The starting design is a 69-residue minibinder of three helices that rests mainly its first and third against Stage III sporulation protein AH from Paenibacillus.

Target sequence: MYTILQEPAGNTYCTLIHLALEVCDTFILVKRDQMELEPEGLELLERLQPYFIETKKDDGWPGTRLLGHYADIHYFSSSPAAADILLAYTHSLYSWVQPRLPDDLCFLKGGQPWLVNTAHEHMGSLHTEEEEELVRLEKSGLLIRDLTLSGWSW

Starting binder: MVLMLYEHLIEVGEKFPDEVGRDFIARINELYEEAMRQMRQGKIVEASRQFLREAVEAFEEFERRLRAR

Computed backbone of the complex, before any changes:
């Protein structure tokens, strides 16, 4: 697990989205029951319909658990063709928040989180062990830190 | 995410049941309590950013002490 130290924006954000769509199989967008979604966010969801897989009503998703409330968790097939849509509405990762946009764009690989984005807290993490993915992201300006001691023997 | 990082860091510290691990856990608990206090005041983003910054500093000190053993 690599903790993101600074919001990915501009070129870094663009690189992150392209890589995520390339290596992951699924992404999610969340609409909380407690808040409306503005017309722009509804338009985005309509444009993503060709990639739609399913919606689950739940009180939790990667990095987040609601207490006493629920959300619609929309699942989409991760296709490079979706990049233009995901890049058209914002230039930064933590902008994925209601009411303008759906909450917490996250990416999954093999049913496991690859990018956890808790945009409403301005925090995120990468869950990859692929060195080539990490090198590509760090070259784009992504600032991350391994806080796990995963490389330690004890 | 603050909770997720907090729980992860506590689990890391619990692998070292000596004074180095206990001091790290105590610091992380202190940081988490302050973050929750600020979040209850509506300072969500500020609390998250402060928690992250200070947790990274605490983790770096923890690493230094482990290497000095």
């Amino acid at each position: 697990m690599y903790t993101i130290l600074q919001e990915p924006a501009g070129n870094t954000y663009c690189t992150l989205i392209h890589l995520a769509l390339e290596v992951c199989d699924t992404f999610i967008l969340v609409k909380r029951d407690q808040m409306e979604l503005e017309p722009e966010g509804l338009e985005l969801l309509e444009r993503l319909q060709p990639y739609f897989i399913e919606t689950k009503k739940d009180d939790g998703w990667p990095g987040t658990r609601l207490l006493g409330h629920y959300a619609d968790i929309h699942y989409f097939s991760s296709s490079p063709a979706a990049a233009d849509i995901l890049l058209a509405y914002t230039h930064s990762l933590y902008s994925w928040v209601q009411p303008r946009l759906p909450d917490d764009l996250c990416f999954l690989k093999g049913g496991q989180p690859w990018l956890v984005n808790t945009a409403h807290e301005h925090m995120g993490s990468l869950h990859t062990e692929e060195e080539e993915e990490l090198v590509r992201l760090e070259k784009s300006g992504l600032l991350i830190r391994d806080l796990t001691l995963s490389g330690w023997s004890w | 995410m603050v909770l997720m990082l907090y729980e992860h860091l506590i689990e890391v510290g619990e692998k070292f049941p000596d004074e180095v691990g206990r001091d790290f856990i105590a610091r992380i608990n202190e940081l988490y309590e302050e973050a929750m206090r600020q979040m209850r005041q509506g300072k969500i983003v500020e609390a998250s950013r402060q928690f992250l910054r200070e947790a990274v500093e605490a983790f770096e000190e923890f690493e230094r002490r482990l290497r000095a053993r």

The binder's N-terminus sits by target Gly63, Thr118 and Glu121, and helix 1 runs toward the target loop holding Leu147 and Leu149. Helix 3 stretches from target Glu121, past Leu5 and Arg145, to Trp152. Every structure here is predicted, and every binding outcome is deduced from those models rather than measured.

The first variant is Met4Val + Ile44Pro + Glu60Asp. Binder Met4 lies against target Gly63, Ile44 against target Glu121, and Glu60 grazes target Arg145. The combination comes out behind the starting design in the prediction. Val4 keeps its contact and Asp60 forms a salt bridge with Arg145, but Pro44 loses Glu121, one possible cause of the setback.

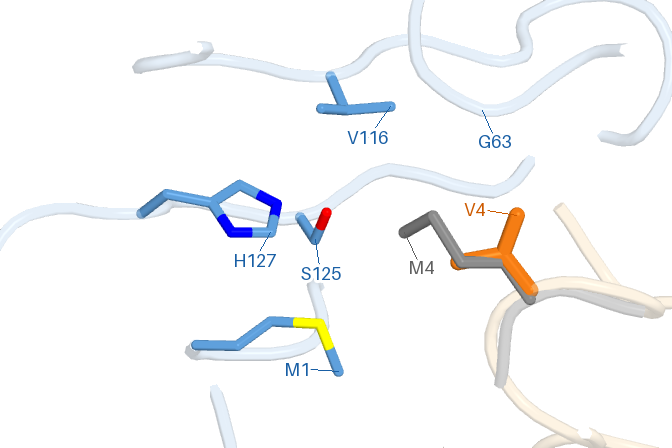
Met4Val, with the old side chain in gray, the new in orange, and target residues including Gly63 and Val116 in blue. Dashes in these pictures mark polar contacts in a single prediction; the text goes by what most predictions agree on, which may be fewer bonds.

Val45Leu + Leu52Phe + Val56Ser changes helix 3 residues that touch target His122, Leu5 and Leu147, respectively. It is predicted to destabilize the complex greatly. All three change target partners: Leu45 to Glu121, Phe52 to Thr3 and Met123, and Ser56, faintly, to Arg145. Binder Val2 also loses its hydrogen bond to Glu121, suggesting that the disturbance reaches helix 1.

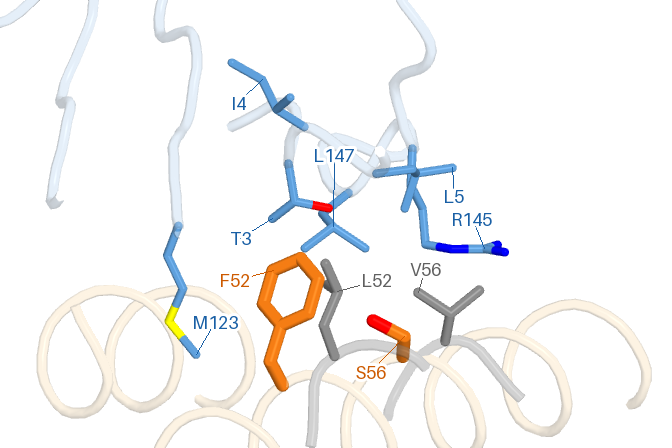
Leu52Phe and Val56Ser with target Thr3, Leu5, Met123, Arg145 and Leu147.

Met4Glu + Ile44Met replaces the residues lying on target Gly63 and Glu121. The prediction is essentially unchanged. Both new side chains keep the same partners, so these positions seem to allow some variety.

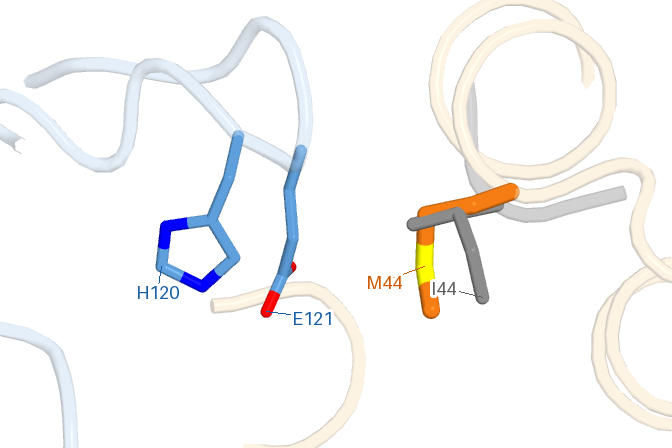
Ile44Met beside target His120 and Glu121.

Val56Ile enlarges a helix 3 side chain that rests on target Leu147. It comes out level with the starting design. Ile56 only brushes target Thr3, Leu5 and Leu147, and contacts gained and lost elsewhere may cancel.

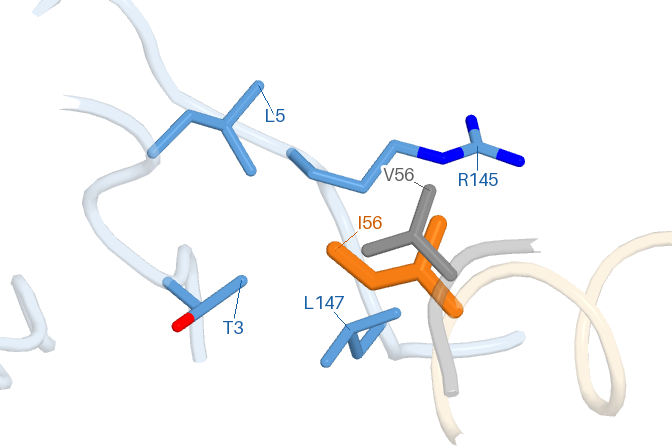
Val56Ile among target Thr3, Leu5, Arg145 and Leu147.

In Ile44Asn + Ser48Ala + Leu52Ile, the outgoing Ile44 touches target Glu121, Ser48 hydrogen-bonds to that residue's backbone, and Leu52 meets target Leu5. This variant is expected to be a much weaker binder. It cannot be placed reliably on the target, so its contacts are unknown. Removing the serine hydroxyl may contribute.

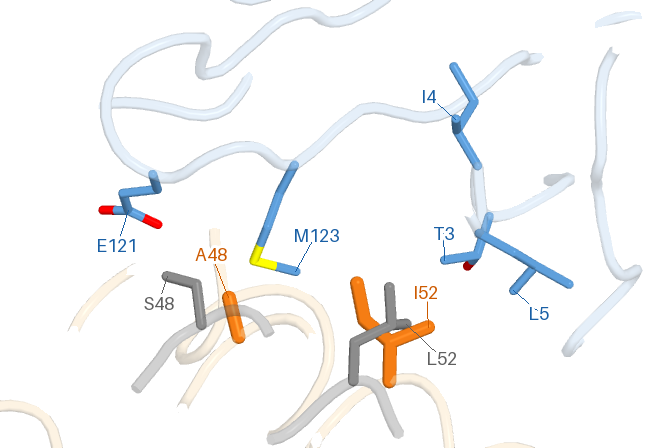
Leu52Ile and Ser48Ala with target Leu5, Glu121 and Met123.

Val12Glu + Leu66Phe alters a helix 1 contact with target Leu149 and a helix 3 contact with target Trp152. The pair is predicted to stabilize the complex and becomes the best design so far. Glu12 lies along target Thr148 and hydrogen-bonds to the Leu149 backbone, while Phe66 stays on Trp152. Binder His8 gains a hydrogen bond to Thr148, so a firmer polar hold on this loop is a plausible reason.

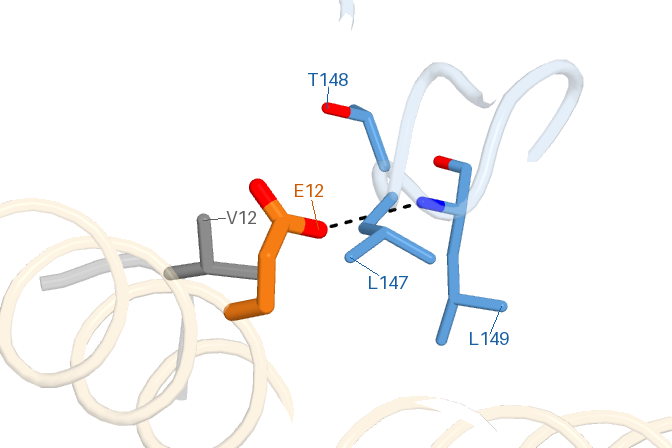
Val12Glu beside target Leu147, Thr148 and Leu149.

On that new background, Arg49Val + Phe66Leu replaces an arginine that skims target His122 and the phenylalanine on target Trp152. The prediction shows no clear difference. Val49 remains at the fringe of His122, and Leu66 lies against target Leu149 and Trp154, apparently trading one hydrophobic contact for others. Neither replacement is kept.

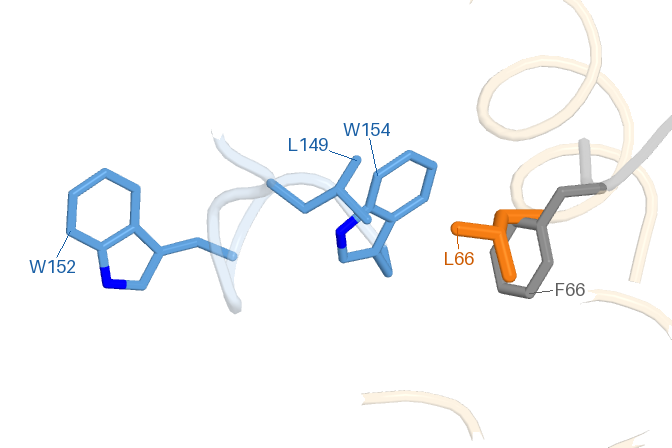
Phe66Leu with target Leu149, Trp152 and Trp154.

Phe16Leu trims a binder loop residue touching target Leu149 and Trp152. Predicted binding holds steady, and Phe16 stays. Leucine reaches both partners, which suggests that an aromatic ring is unnecessary here.

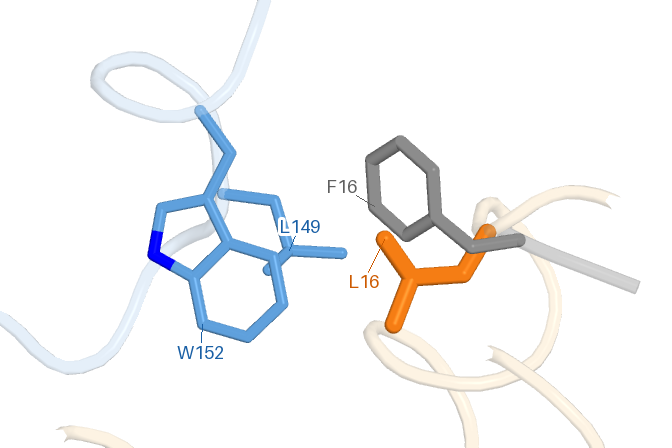
Phe16Leu next to target Leu149 and Trp152.

Phe66Leu is then tried alone, again removing the ring from target Trp152. It comes out ahead in the prediction and is carried forward. Leu66 touches both Trp152 and target Leu149, and may fit this patch better. The best design so far now differs from the start only by Val12Glu, which credits the earlier gain to that replacement. The result also suggests that Arg49Val offsets the leucine's benefit when they are paired.

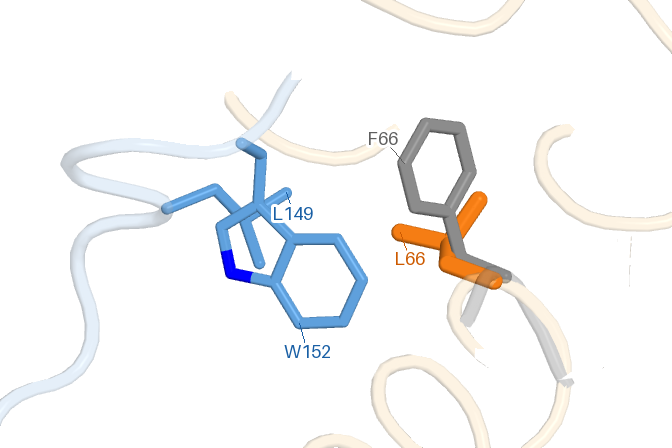
Phe66Leu by target Leu149 and Trp152, with the old binder laid onto the new pose.

Met1Arg replaces the binder's first residue, which nestles among target Val116, Thr118 and Met123 and makes backbone hydrogen bonds to target Gly63 and Glu121. A weaker binder is expected. Arg1 touches Gly63 and hydrogen-bonds to Thr118 and the backbone of target Arg65, but gives up Val116, Glu121 and Met123. A long, charged side chain probably suits this partly hydrophobic site poorly.

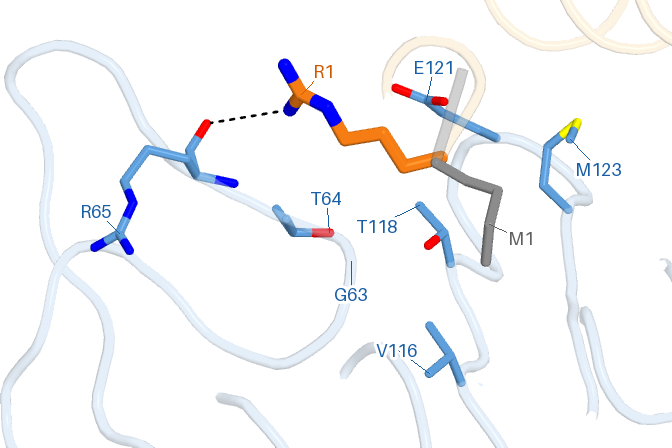
Met1Arg among target Gly63, Arg65, Val116, Thr118 and Met123.

Glu12Pro + Met39Arg + Val45Gly involves all three helices. Glu12 bonds to the target Leu149 backbone, Met39 just reaches target Glu121, and Val45 leans on target His122. The variant falls far behind in the prediction. Arg39 gains a salt bridge with Glu121, but Pro12 lacks the hydrogen bond and Gly45 hardly meets His122. Proline and glycine may also unsettle their helices.

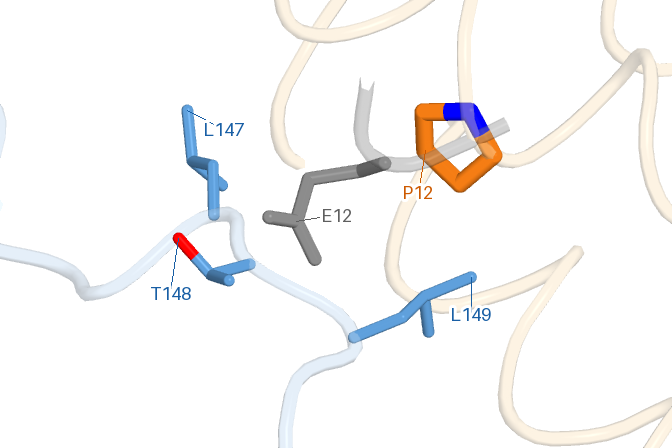
Glu12Pro beside target Leu147, Thr148 and Leu149.

Leu52Asn puts a polar side chain in helix 3, where leucine now touches target Thr3. The replacement is predicted to stabilize the complex and is kept. Asn52 hydrogen-bonds to Thr3 and the backbone of target Ile4, and contacts target Met123. Its amide likely satisfies polar groups on this strand that leucine cannot.

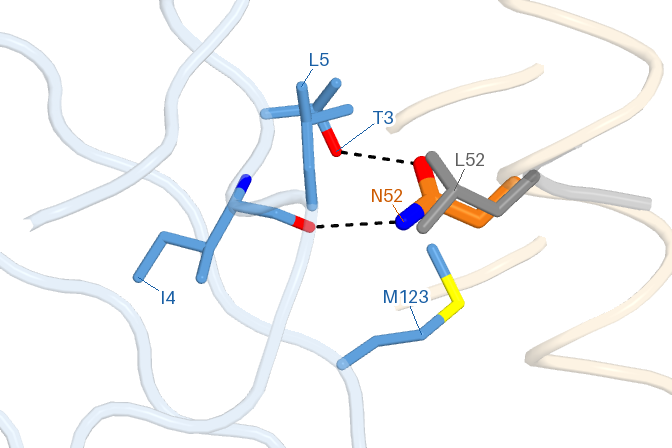
Leu52Asn with target Thr3, Ile4, Leu5 and Met123.

Met4Leu changes a helix 1 residue that now rests on target Val116. The prediction is about even with the best design so far, so Met4 remains. Leu4 holds the same contact, as seems reasonable for a hydrophobic side chain of similar size.

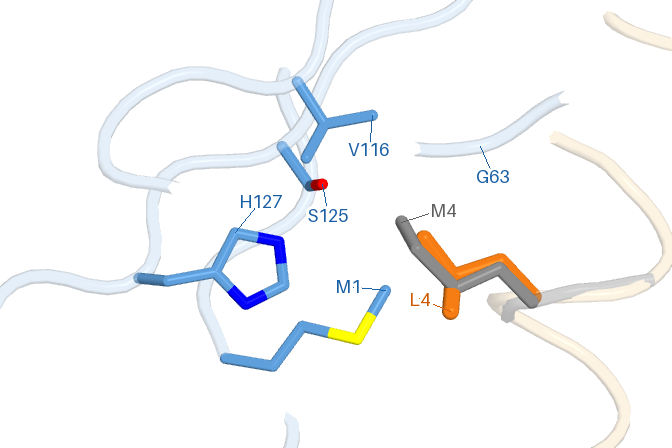
Met4Leu near target Gly63, Val116 and Ser125.

Glu60Asp shortens a side chain that by now forms a salt bridge with target Arg145. Expected binding is much the same, and Glu60 is retained. Asp60 preserves the bridge, so charge appears to matter more than length.

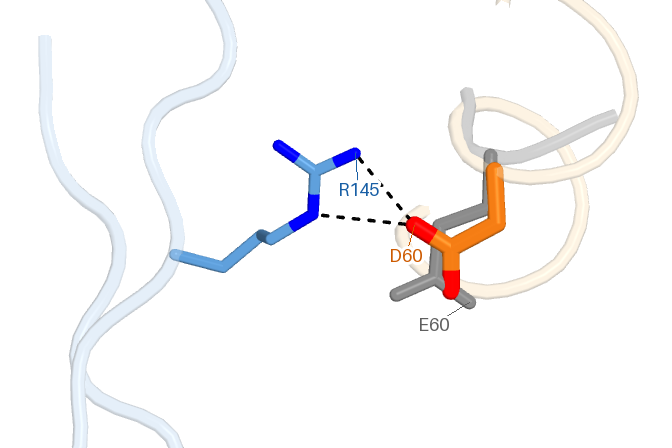
Glu60Asp opposite target Arg145.

Next is Met1Ser + Leu3Glu + Met39Arg. Binder Met1 fills the site around target Val116 and Thr118, Leu3 has no lasting target contact, and Met39 grazes target Glu121. The variant is expected to be a stronger binder and becomes the best design so far. Ser1 hydrogen-bonds to Thr118 and the backbone of target Gly63, and Arg39 forms a salt bridge with Glu121. These may outweigh the like charge that Glu3 brings near Glu121, though no replacement is tested alone.

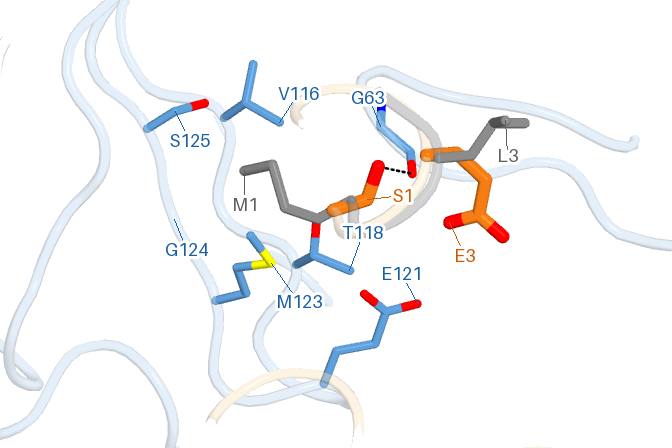
Met1Ser and Leu3Glu with target Gly63, Thr118 and Glu121.

His8Leu + Arg39His + Ser48Asn replaces a histidine hydrogen-bonded to target Thr148 and the Leu147 backbone, the arginine paired with target Glu121, and a serine touching that same glutamate. It is predicted to destabilize the complex severely. No dependable bound arrangement emerges, so lost hydrogen bonds, weaker charge pairing and crowding at position 48 remain only possibilities.

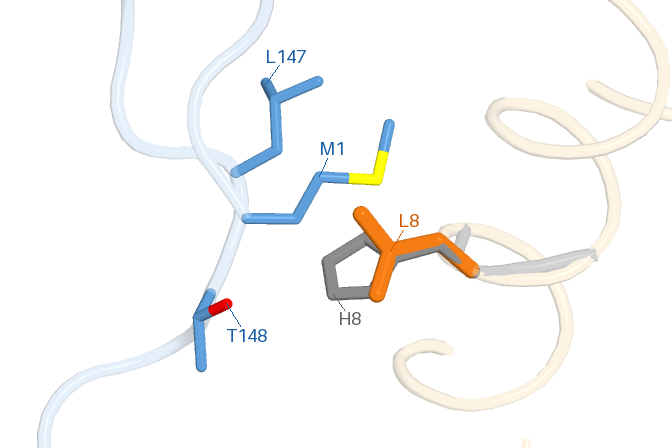
His8Leu by target Met1, Leu147 and Thr148, with the variant laid onto the earlier design's pose.

The best design overall carries Met1Ser + Leu3Glu + Val12Glu + Met39Arg + Leu52Asn. It comes out far ahead of the start in the prediction, with a confidently modelled interface.

Final binder: SVEMLYEHLIEEGEKFPDEVGRDFIARINELYEEAMRQRRQGKIVEASRQFNREAVEAFEEFERRLRAR

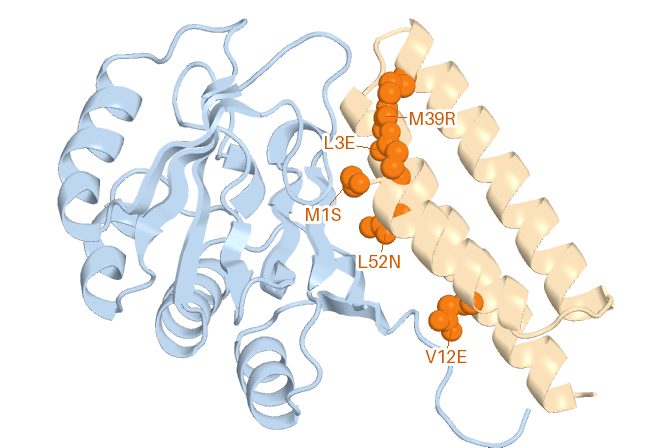
The whole final complex, with the target pale blue, the binder pale orange, and side chains that differ from the start as orange spheres.

Against this target, the predictions favor side chains that hydrogen-bond to exposed backbone. The clearest cases are binder Glu12, at the target's Leu149 loop, and Asn52, at its Thr3 and Ile4 strand. Binder His8 on the same loop, a small polar residue at position 1, and Arg39 and Ser48 facing target Glu121 also look useful, although that evidence comes from combined replacements. Arg49, near target His122, seems worth keeping.

Around these polar contacts, the models favor hydrophobic cover: binder Leu5, Leu9 and Phe59 on target Leu147, and positions 16, 62 and 66 on target Leu149. Leucine is preferred to phenylalanine at binder position 66, either serves at 16, and either acidic residue at 60 pairs with target Arg145. Position 4 is tolerant.

The predictions argue against arginine at binder position 1. Less certainly, since these changes come in groups, they discourage proline or glycine in the contacting helices, phenylalanine or isoleucine at 52, serine at 56, and giving up His8 or Ser48.